# Nanobody variants against a Bacillales DNA-binding protein

The target is a DNA-binding protein from Bacillales: MKIKITKSGMKKDEGFFRTEFGEGRGIWCGAPVEPDTETDVEFELSELLMRWVDILPVPTSEFNTRLEGDKVVFTGVLENIEEDGTGFLRIGEGLVMFECLGEPMALGVFVEVQVRNVSIYPLSI

The starting nanobody, numbered sequentially along its chain: QLQLVESGGGLVQAGGSMRLSCAASRNSKVLVFGWHRQAPGKQRELVAKILGRTTYYADSVKGRFTISRDNTKNTVYLQMNSLKVEDTAVYYCAALLSLRSEAYWGQGTQVTVSS

Predicted complex (target, then binder):
């Protein structure tokens, strides 16, 4: 996913970012970049998520990234959940990786995911 | 330490097909496999990558190349169809065990597309 880090946050390496689908906040896990530099990244959610609590189906078919108070909210397609609970949320051509537990959910549907802790990785591969 | 061994390169005529393979040497779950290429005098560029089951392609190869993986063999493949002379490069396999880790790289395999 292409993003721009727009300004520093309060924590070490914390940045506010803008995507094609809105804005967010997370910890930058790469070499420093100049503000407003467009960079390809993958996101990792640093919290163990509970399906049907932190991950909820939504009736929309629109991708979104937004800030709500102290949370970052991702809206995308629940692409896959592997047997070990590793999940993948697709936002446009980007992926958000997470670990989850709870009752099974349908794949290939739009969901909303809310988290406080986001890690941002500029992938070189 | 993870090692990557590419195979399947060589000489092919334009319009032809070739399949590259890259086997990871450890029984470790690879998070991301990637194929990069470097033509003489150019920078290494991403060709394709696969994270879980999700694939990404450079615009120059979309519709012609297909990345796939076999987790039971810990192996990634690149099926290259409708090959062009500009596809001539050394192709490198890459792997990440986690988003936090450094990438592992293969030694590369030459692909030469003749007109």
């Amino acid at each position: 996913m292409k993003i721009k880090i727009t300004k520093s946050g309060m924590k070490k390496d914390e940045g506010f970012f803008r995507t094609e689908f809105g804005e967010g906040r997370g910890i930058w896990c790469g070499a420093p970049v100049e503000p407003d530099t467009e960079t390809d990244v993958e996101f990792e959610l640093s919290e163990l998520l509970m399906r049907w609590v932190d991950i909820l189906p939504v009736p929309t078919s629109e991708f979104n990234t937004r800030l709500e108070g102290d949370k970052v909210v991702f809206t995308g397609v629940l692409e896959n959940i592997e047997e070990d609970g590793t999940g993948f949320l697709r936002i446009g051509e980007g992926l958000v990786m997470f670990e989850c537990l709870g009752e099974p959910m349908a794949l290939g549907v739009f969901v909303e995911v809310q988290v406080r802790n986001v890690s941002i990785y500029p992938l070189s591969i | 330490q993870l090692q990557l061994v590419e195979s399947g390169g060589g000489l092919v005529q334009a319009g032809g097909s070739m399949r590259l393979s890259c086997a990871a040497s450890r029984n470790s779950k690879v998070l991301v496999f990637g194929w990069h290429r470097q033509a003489p005098g150019k920078q290494r560029e991403l060709v394709a990558k696969i994270l879980g089951r999700t694939t990404y392609y450079a615009d120059s190869v979309k519709g012609r190349f297909t990345i796939s993986r076999d987790n039971t063999k810990n192996t990634v493949y690149l099926q290259m169809n409708s090959l062009k002379v500009e596809d001539t490069a050394v192709y490198y396999c890459a792997a990440l065990l986690s988003l936090r880790s450094e990438a592992y790289w293969g030694q590369g395999t030459q692909v030469t597309v003749s007109s």

All structures here are computed models, so the binding outcomes are predictions rather than measurements.

## Round 1: A94L and R100W

Together, A94L and R100W are expected to weaken the complex greatly. In the starting binder's CDR3, A94 rests against target I125 and R100 against target Y121. With both enlarged, the model cannot place the nanobody reliably. Crowding is a plausible cause, but this pair cannot tell us which mutation is responsible. The starting design remains the current lead.

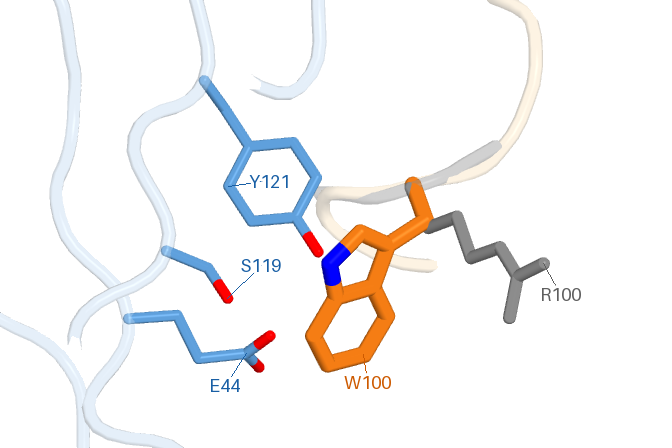
R100W laid onto the earlier design's pose near target E44, S119 and Y121, with the old side chain gray, the new one orange and target residues blue. Here and below, any dashes link polar atoms that lie close in one sampled model; the discussion ignores those that don't recur across predictions.

## Round 2: T54S and Y56T

One would expect the T54S/Y56T variant to bind about as tightly as the current lead. In CDR2, serine keeps T54's contact with target L95 but drops its hydrogen bond to target E79. Y56 only grazes target E93, and its replacement makes no lasting contact, while binder K49 picks up target L123. These small exchanges seem to matter little, and neither mutation is kept.

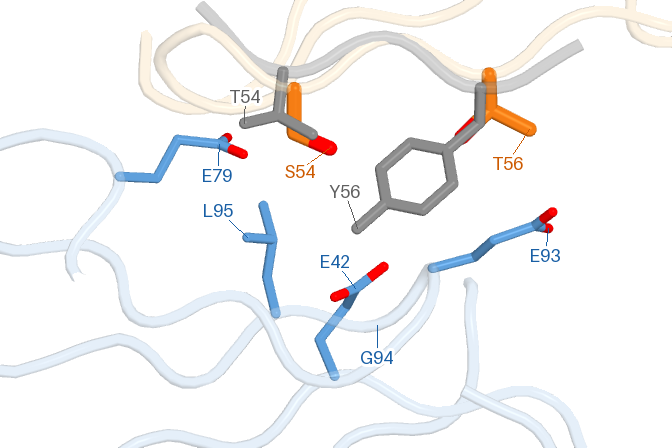
T54S and Y56T beside target E79, E93 and L95.

## Round 3: K49W

The K49W variant shows poorer predicted binding. K49, in CDR2, forms a salt bridge with target E42 and a hydrogen bond to the backbone of target I125. Tryptophan trades both for packing against target L123 and I125, and binder T54 loses its hydrogen bond too. The nonpolar contact apparently cannot replace a positive charge beside the glutamate, so lysine stays.

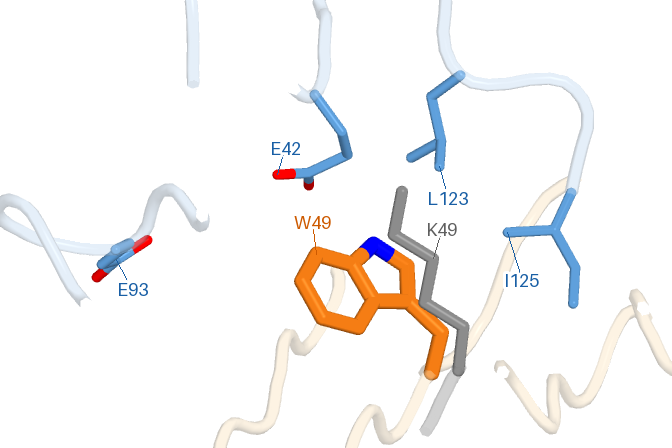
K49W with target E42, L123 and I125.

## Round 4: A95Y

A95Y is expected to leave the complex about as stable as before. This CDR3 position only brushes target I125, whether it holds alanine or tyrosine, so the ring adds little to the interface. A salt bridge appears between binder R100 and target E44 without any clear benefit, and the mutation is dropped.

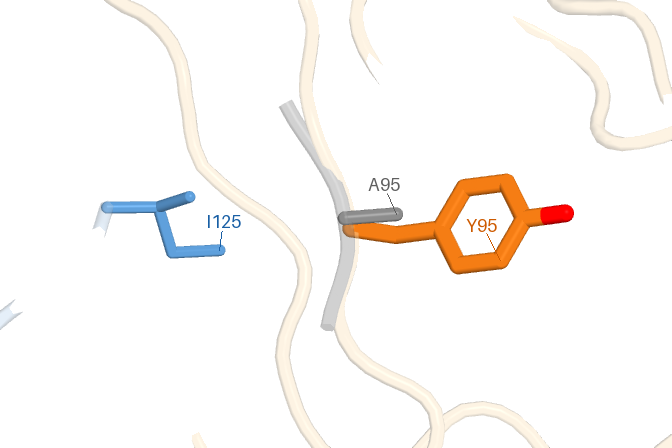
A95Y next to target I125.

## Round 5: L96Q

One would expect L96Q to bind more tightly than the current lead. Leucine at this CDR3 position lies against target I125. Glutamine preserves that contact and adds a hydrogen bond to target S124. The likely advantage is a side chain that can both pack with its carbon stem and reach a polar partner with its amide. L96Q is carried forward.

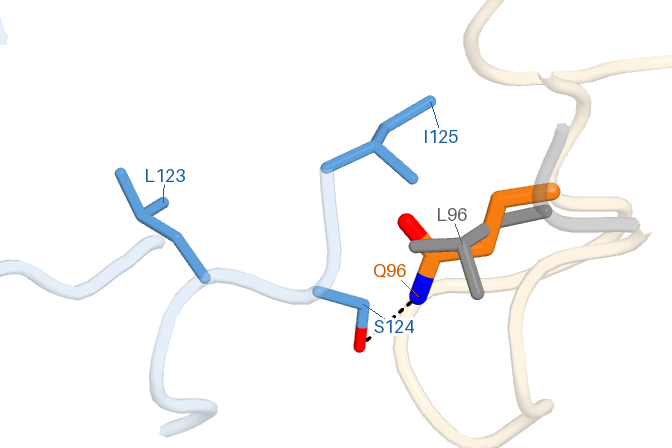
L96Q alongside target L123, S124 and I125.

## Round 6: A94N

The A94N variant shows much poorer binding in the prediction and is discarded. Alanine's methyl group sits against target I125, as do binder V32, H36 and W105, whereas asparagine yields no dependable binding arrangement. A snug, largely nonpolar pocket probably has no room for a larger side chain, which would also fit A94L in round 1.

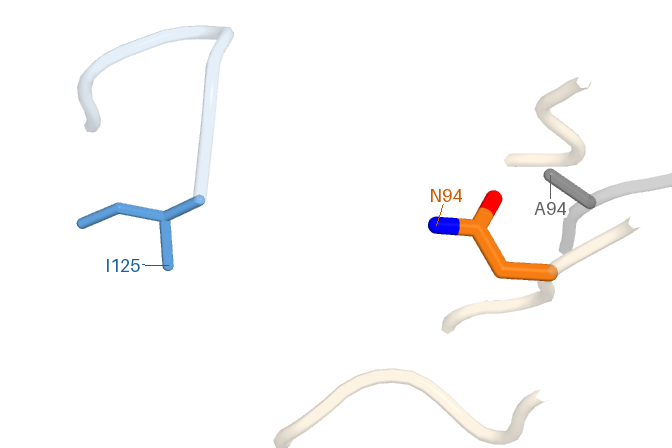
A94N beside target I125.

## Round 7: T54V

T54V is expected to make little difference to the complex. Valine has threonine's shape without the hydroxyl, so it gives up the hydrogen bond to target E79 and instead leans on target E79, F88 and L95. Binder K29 also loses its salt bridge to target E82. The added packing may offset these losses, and the current lead keeps threonine.

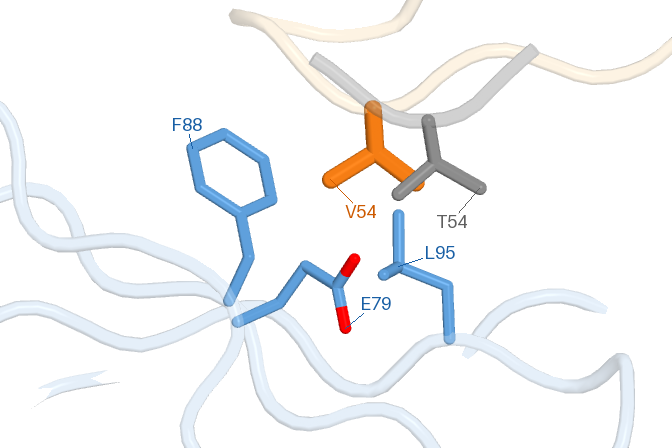
T54V among target E79, F88 and L95.

## Round 8: L99A

One would expect the L99A variant to bind far more weakly. L99, in CDR3, covers a patch formed by target E42, M97 and Y121. Once it is trimmed to alanine, no convincing complex emerges. This suggests that the position is an anchor and that a methyl group is too short to serve. The mutation is rejected.

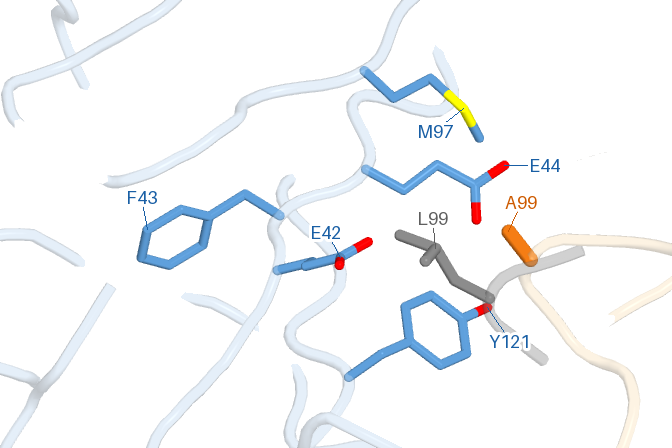
L99A facing target E42, M97 and Y121.

## Round 9: L51I

The L51I variant shows better predicted binding and becomes the current lead. Leucine at this CDR2 position touches target F88 and L95, while isoleucine retains only the latter, so the contacts do not explain the gain. Branching closer to the backbone might suit the local conformation, but that is conjecture.

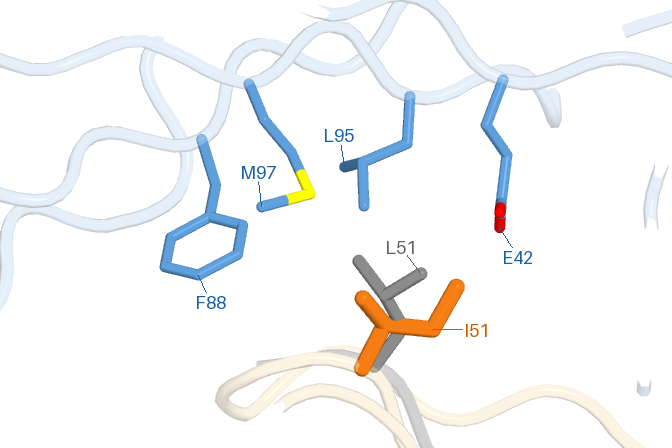
L51I with target E42, F88, L95 and M97.

## Round 10: L99F

L99F is expected to strengthen the complex. Phenylalanine meets the same target residues as leucine, namely E42, M97 and Y121, and binder T54 gains contact with target L95. Aromatic rings generally pack well against methionine and tyrosine. Taken with L99A, the result suggests that this patch rewards fuller hydrophobic coverage. L99F joins L96Q and L51I in the current lead.

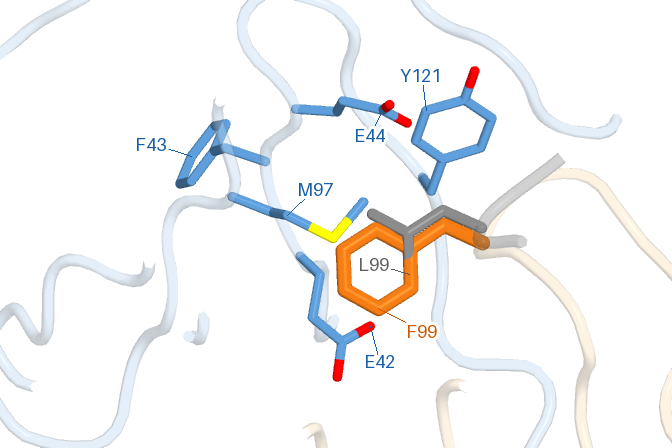
L99F facing target E42, M97 and Y121.

## Round 11: T54S and R100P

One would expect T54S with R100P to bind much more weakly than the current lead. S54 still hydrogen-bonds to target E79 but loses threonine's packing, and P100 still touches target Y121. Elsewhere, binder K29 loses its salt bridge to target E82, and binder I51 parts from target E42.

Serine was tolerated in round 2, so suspicion falls on proline, which could distort CDR3 by restricting its backbone. R100P is not tested alone, however. Neither mutation is kept.

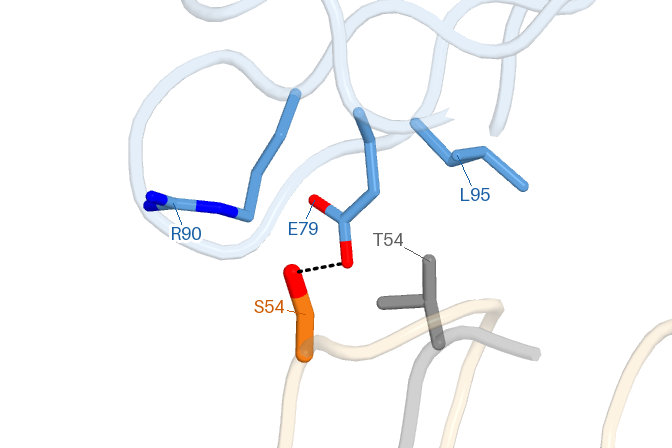
T54S near target E79, R90 and L95.

## Round 12: K49Y

The K49Y variant shows poorer modeled binding and is set aside. Like tryptophan, tyrosine lies against target L123 and I125 at the cost of the salt bridge to target E42. Binder K29 gains a hydrogen bond to target T86, while binder T54 packs less against target E79. Two aromatic replacements now point to the value of a positive charge here.

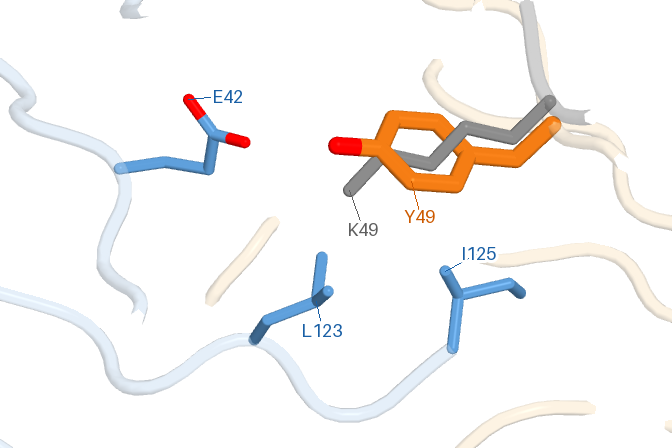
K49Y with target E42, L123 and I125.

## Round 13: G52A

G52A is expected to leave binding essentially unchanged. Glycine at this CDR2 position makes only glancing contact with target E82 and F88, and alanine settles its methyl group against that phenylalanine. There seems to be room for a small side chain, though little reward for a methyl alone. The current lead stands.

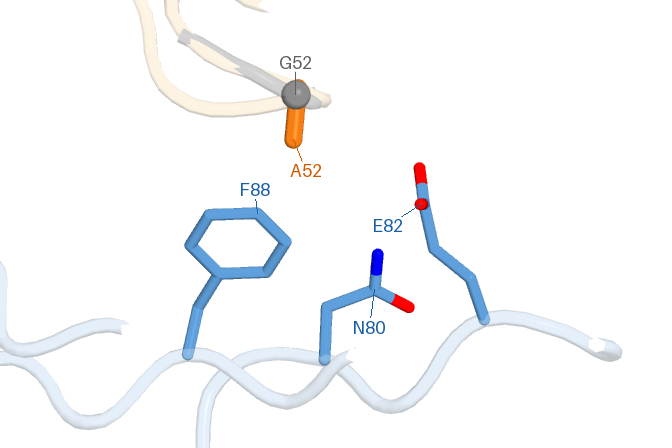
G52A beside target N80, E82 and F88.

## Round 14: I51L and Q96E

One would expect the I51L/Q96E variant to bind far more weakly. Restoring leucine shifts position 51 from target E42 and L95 to target F88 and L95. E96 keeps the hydrogen bond to target S124 but brings a negative charge close to target E42. Binder R100 gains a hydrogen bond to target Y121, and binder K29 loses its salt bridge to target E82.

Charge repulsion probably compounds the cost of undoing round 9, although the two shares cannot be separated here. Both mutations are dropped.

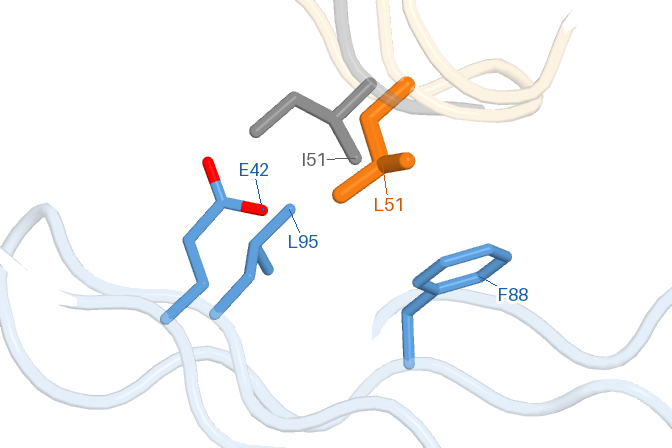
I51L among target E42, F88 and L95.

## Round 15: T54N

The T54N variant shows roughly unchanged predicted binding and is not adopted. Asparagine merely skims target E79, F88 and L95, giving up threonine's hydrogen bond and packing, and binder I51 loses touch with target E42. As with valine, the implication is that the hydrogen bond at position 54 contributes little.

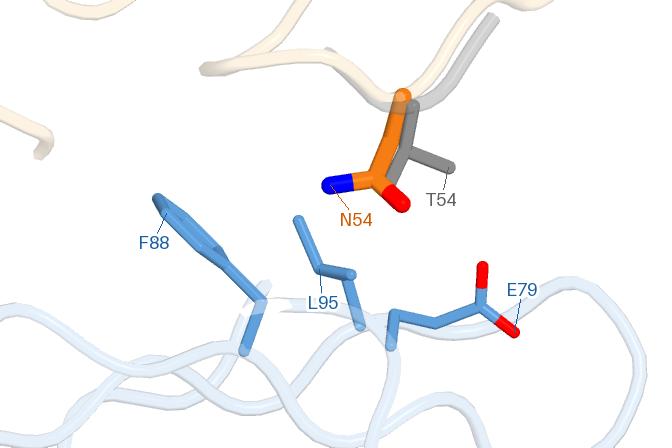
T54N near target E79, F88 and L95.

## Round 16: G52E

G52E is expected to weaken the complex sharply. Glutamate makes more contact than glycine, hydrogen-bonding to target N80 and pressing against target E82 and F88, though binder I51 loses target E42. It also puts its carboxylate beside that of target E82. Since alanine was tolerated, repulsion is the likely problem, perhaps along with bulk. The mutation is rejected.

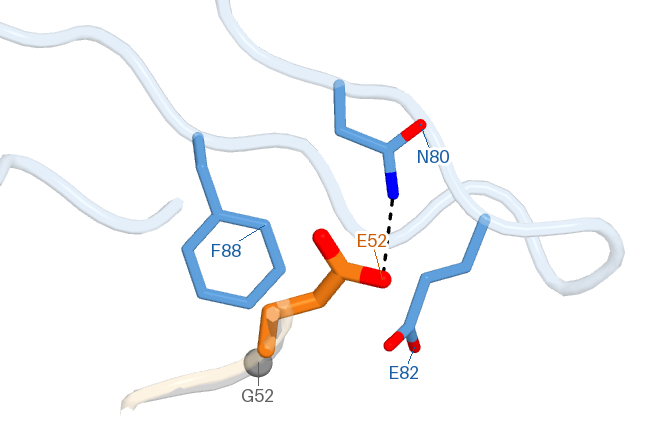
G52E beside target N80, E82 and F88.

## Round 17: K49R and G52S

One would expect K49R with G52S to bind more tightly than the current lead. Arginine keeps the salt bridge to target E42, packs against target L123 and I125, and hydrogen-bonds to the latter's backbone. It thus combines lysine's charge with the contacts the aromatics made.

Serine, where glycine hardly reached the target, hydrogen-bonds to target N80 and E82 and touches target F88, which binder I51 now also meets. Both mutations look chemically sensible, but neither can be credited alone. Both are kept.

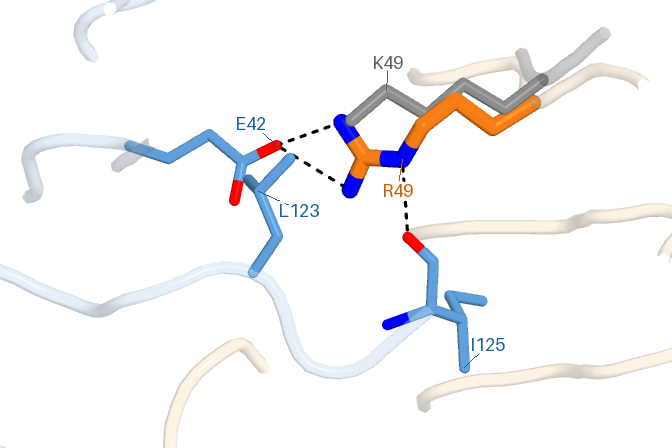
K49R with target E42, L123 and I125.

## The best design and what the target favors

The best design carries K49R, L51I, G52S, L96Q and L99F: QLQLVESGGGLVQAGGSMRLSCAASRNSKVLVFGWHRQAPGKQRELVARIISRTTYYADSVKGRFTISRDNTKNTVYLQMNSLKVEDTAVYYCAAQLSFRSEAYWGQGTQVTVSS

It is predicted to bind far better than the starting nanobody, and its interface is modeled with confidence.

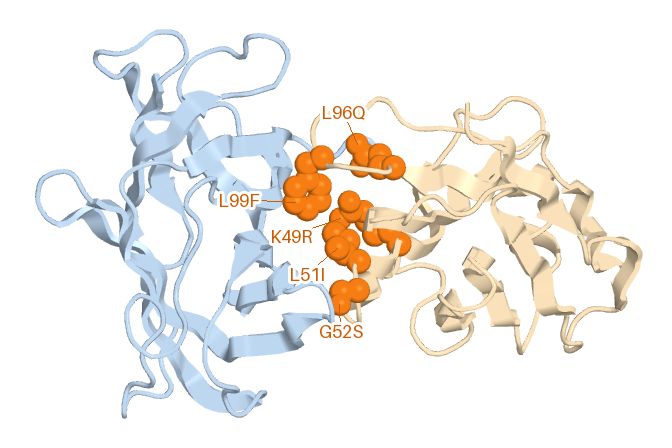
The whole final complex, with the target pale blue, the binder pale orange and side chains that differ from the start as orange spheres.

In CDR3, the predictions favor a large hydrophobic residue at binder position 99, with phenylalanine the best tried against target M97 and Y121. They also favor a small alanine at 94, where the binder closes around target I125, and a neutral hydrogen-bonding glutamine at 96 for target S124.

In CDR2, they favor a positive charge at 49 opposite target E42, isoleucine at 51 against target F88 and L95, and a small uncharged residue at 52. Position 54 tolerates several similarly sized side chains. In CDR1, K29 pairs with target E82 and D84, though its importance is untested.

The predictions argue against acidic side chains near target E42 or E82, aromatics in place of the charge at 49, enlarging 94 and shrinking 99. Tryptophan and proline at 100 also deserve caution, although each appears only alongside another mutation.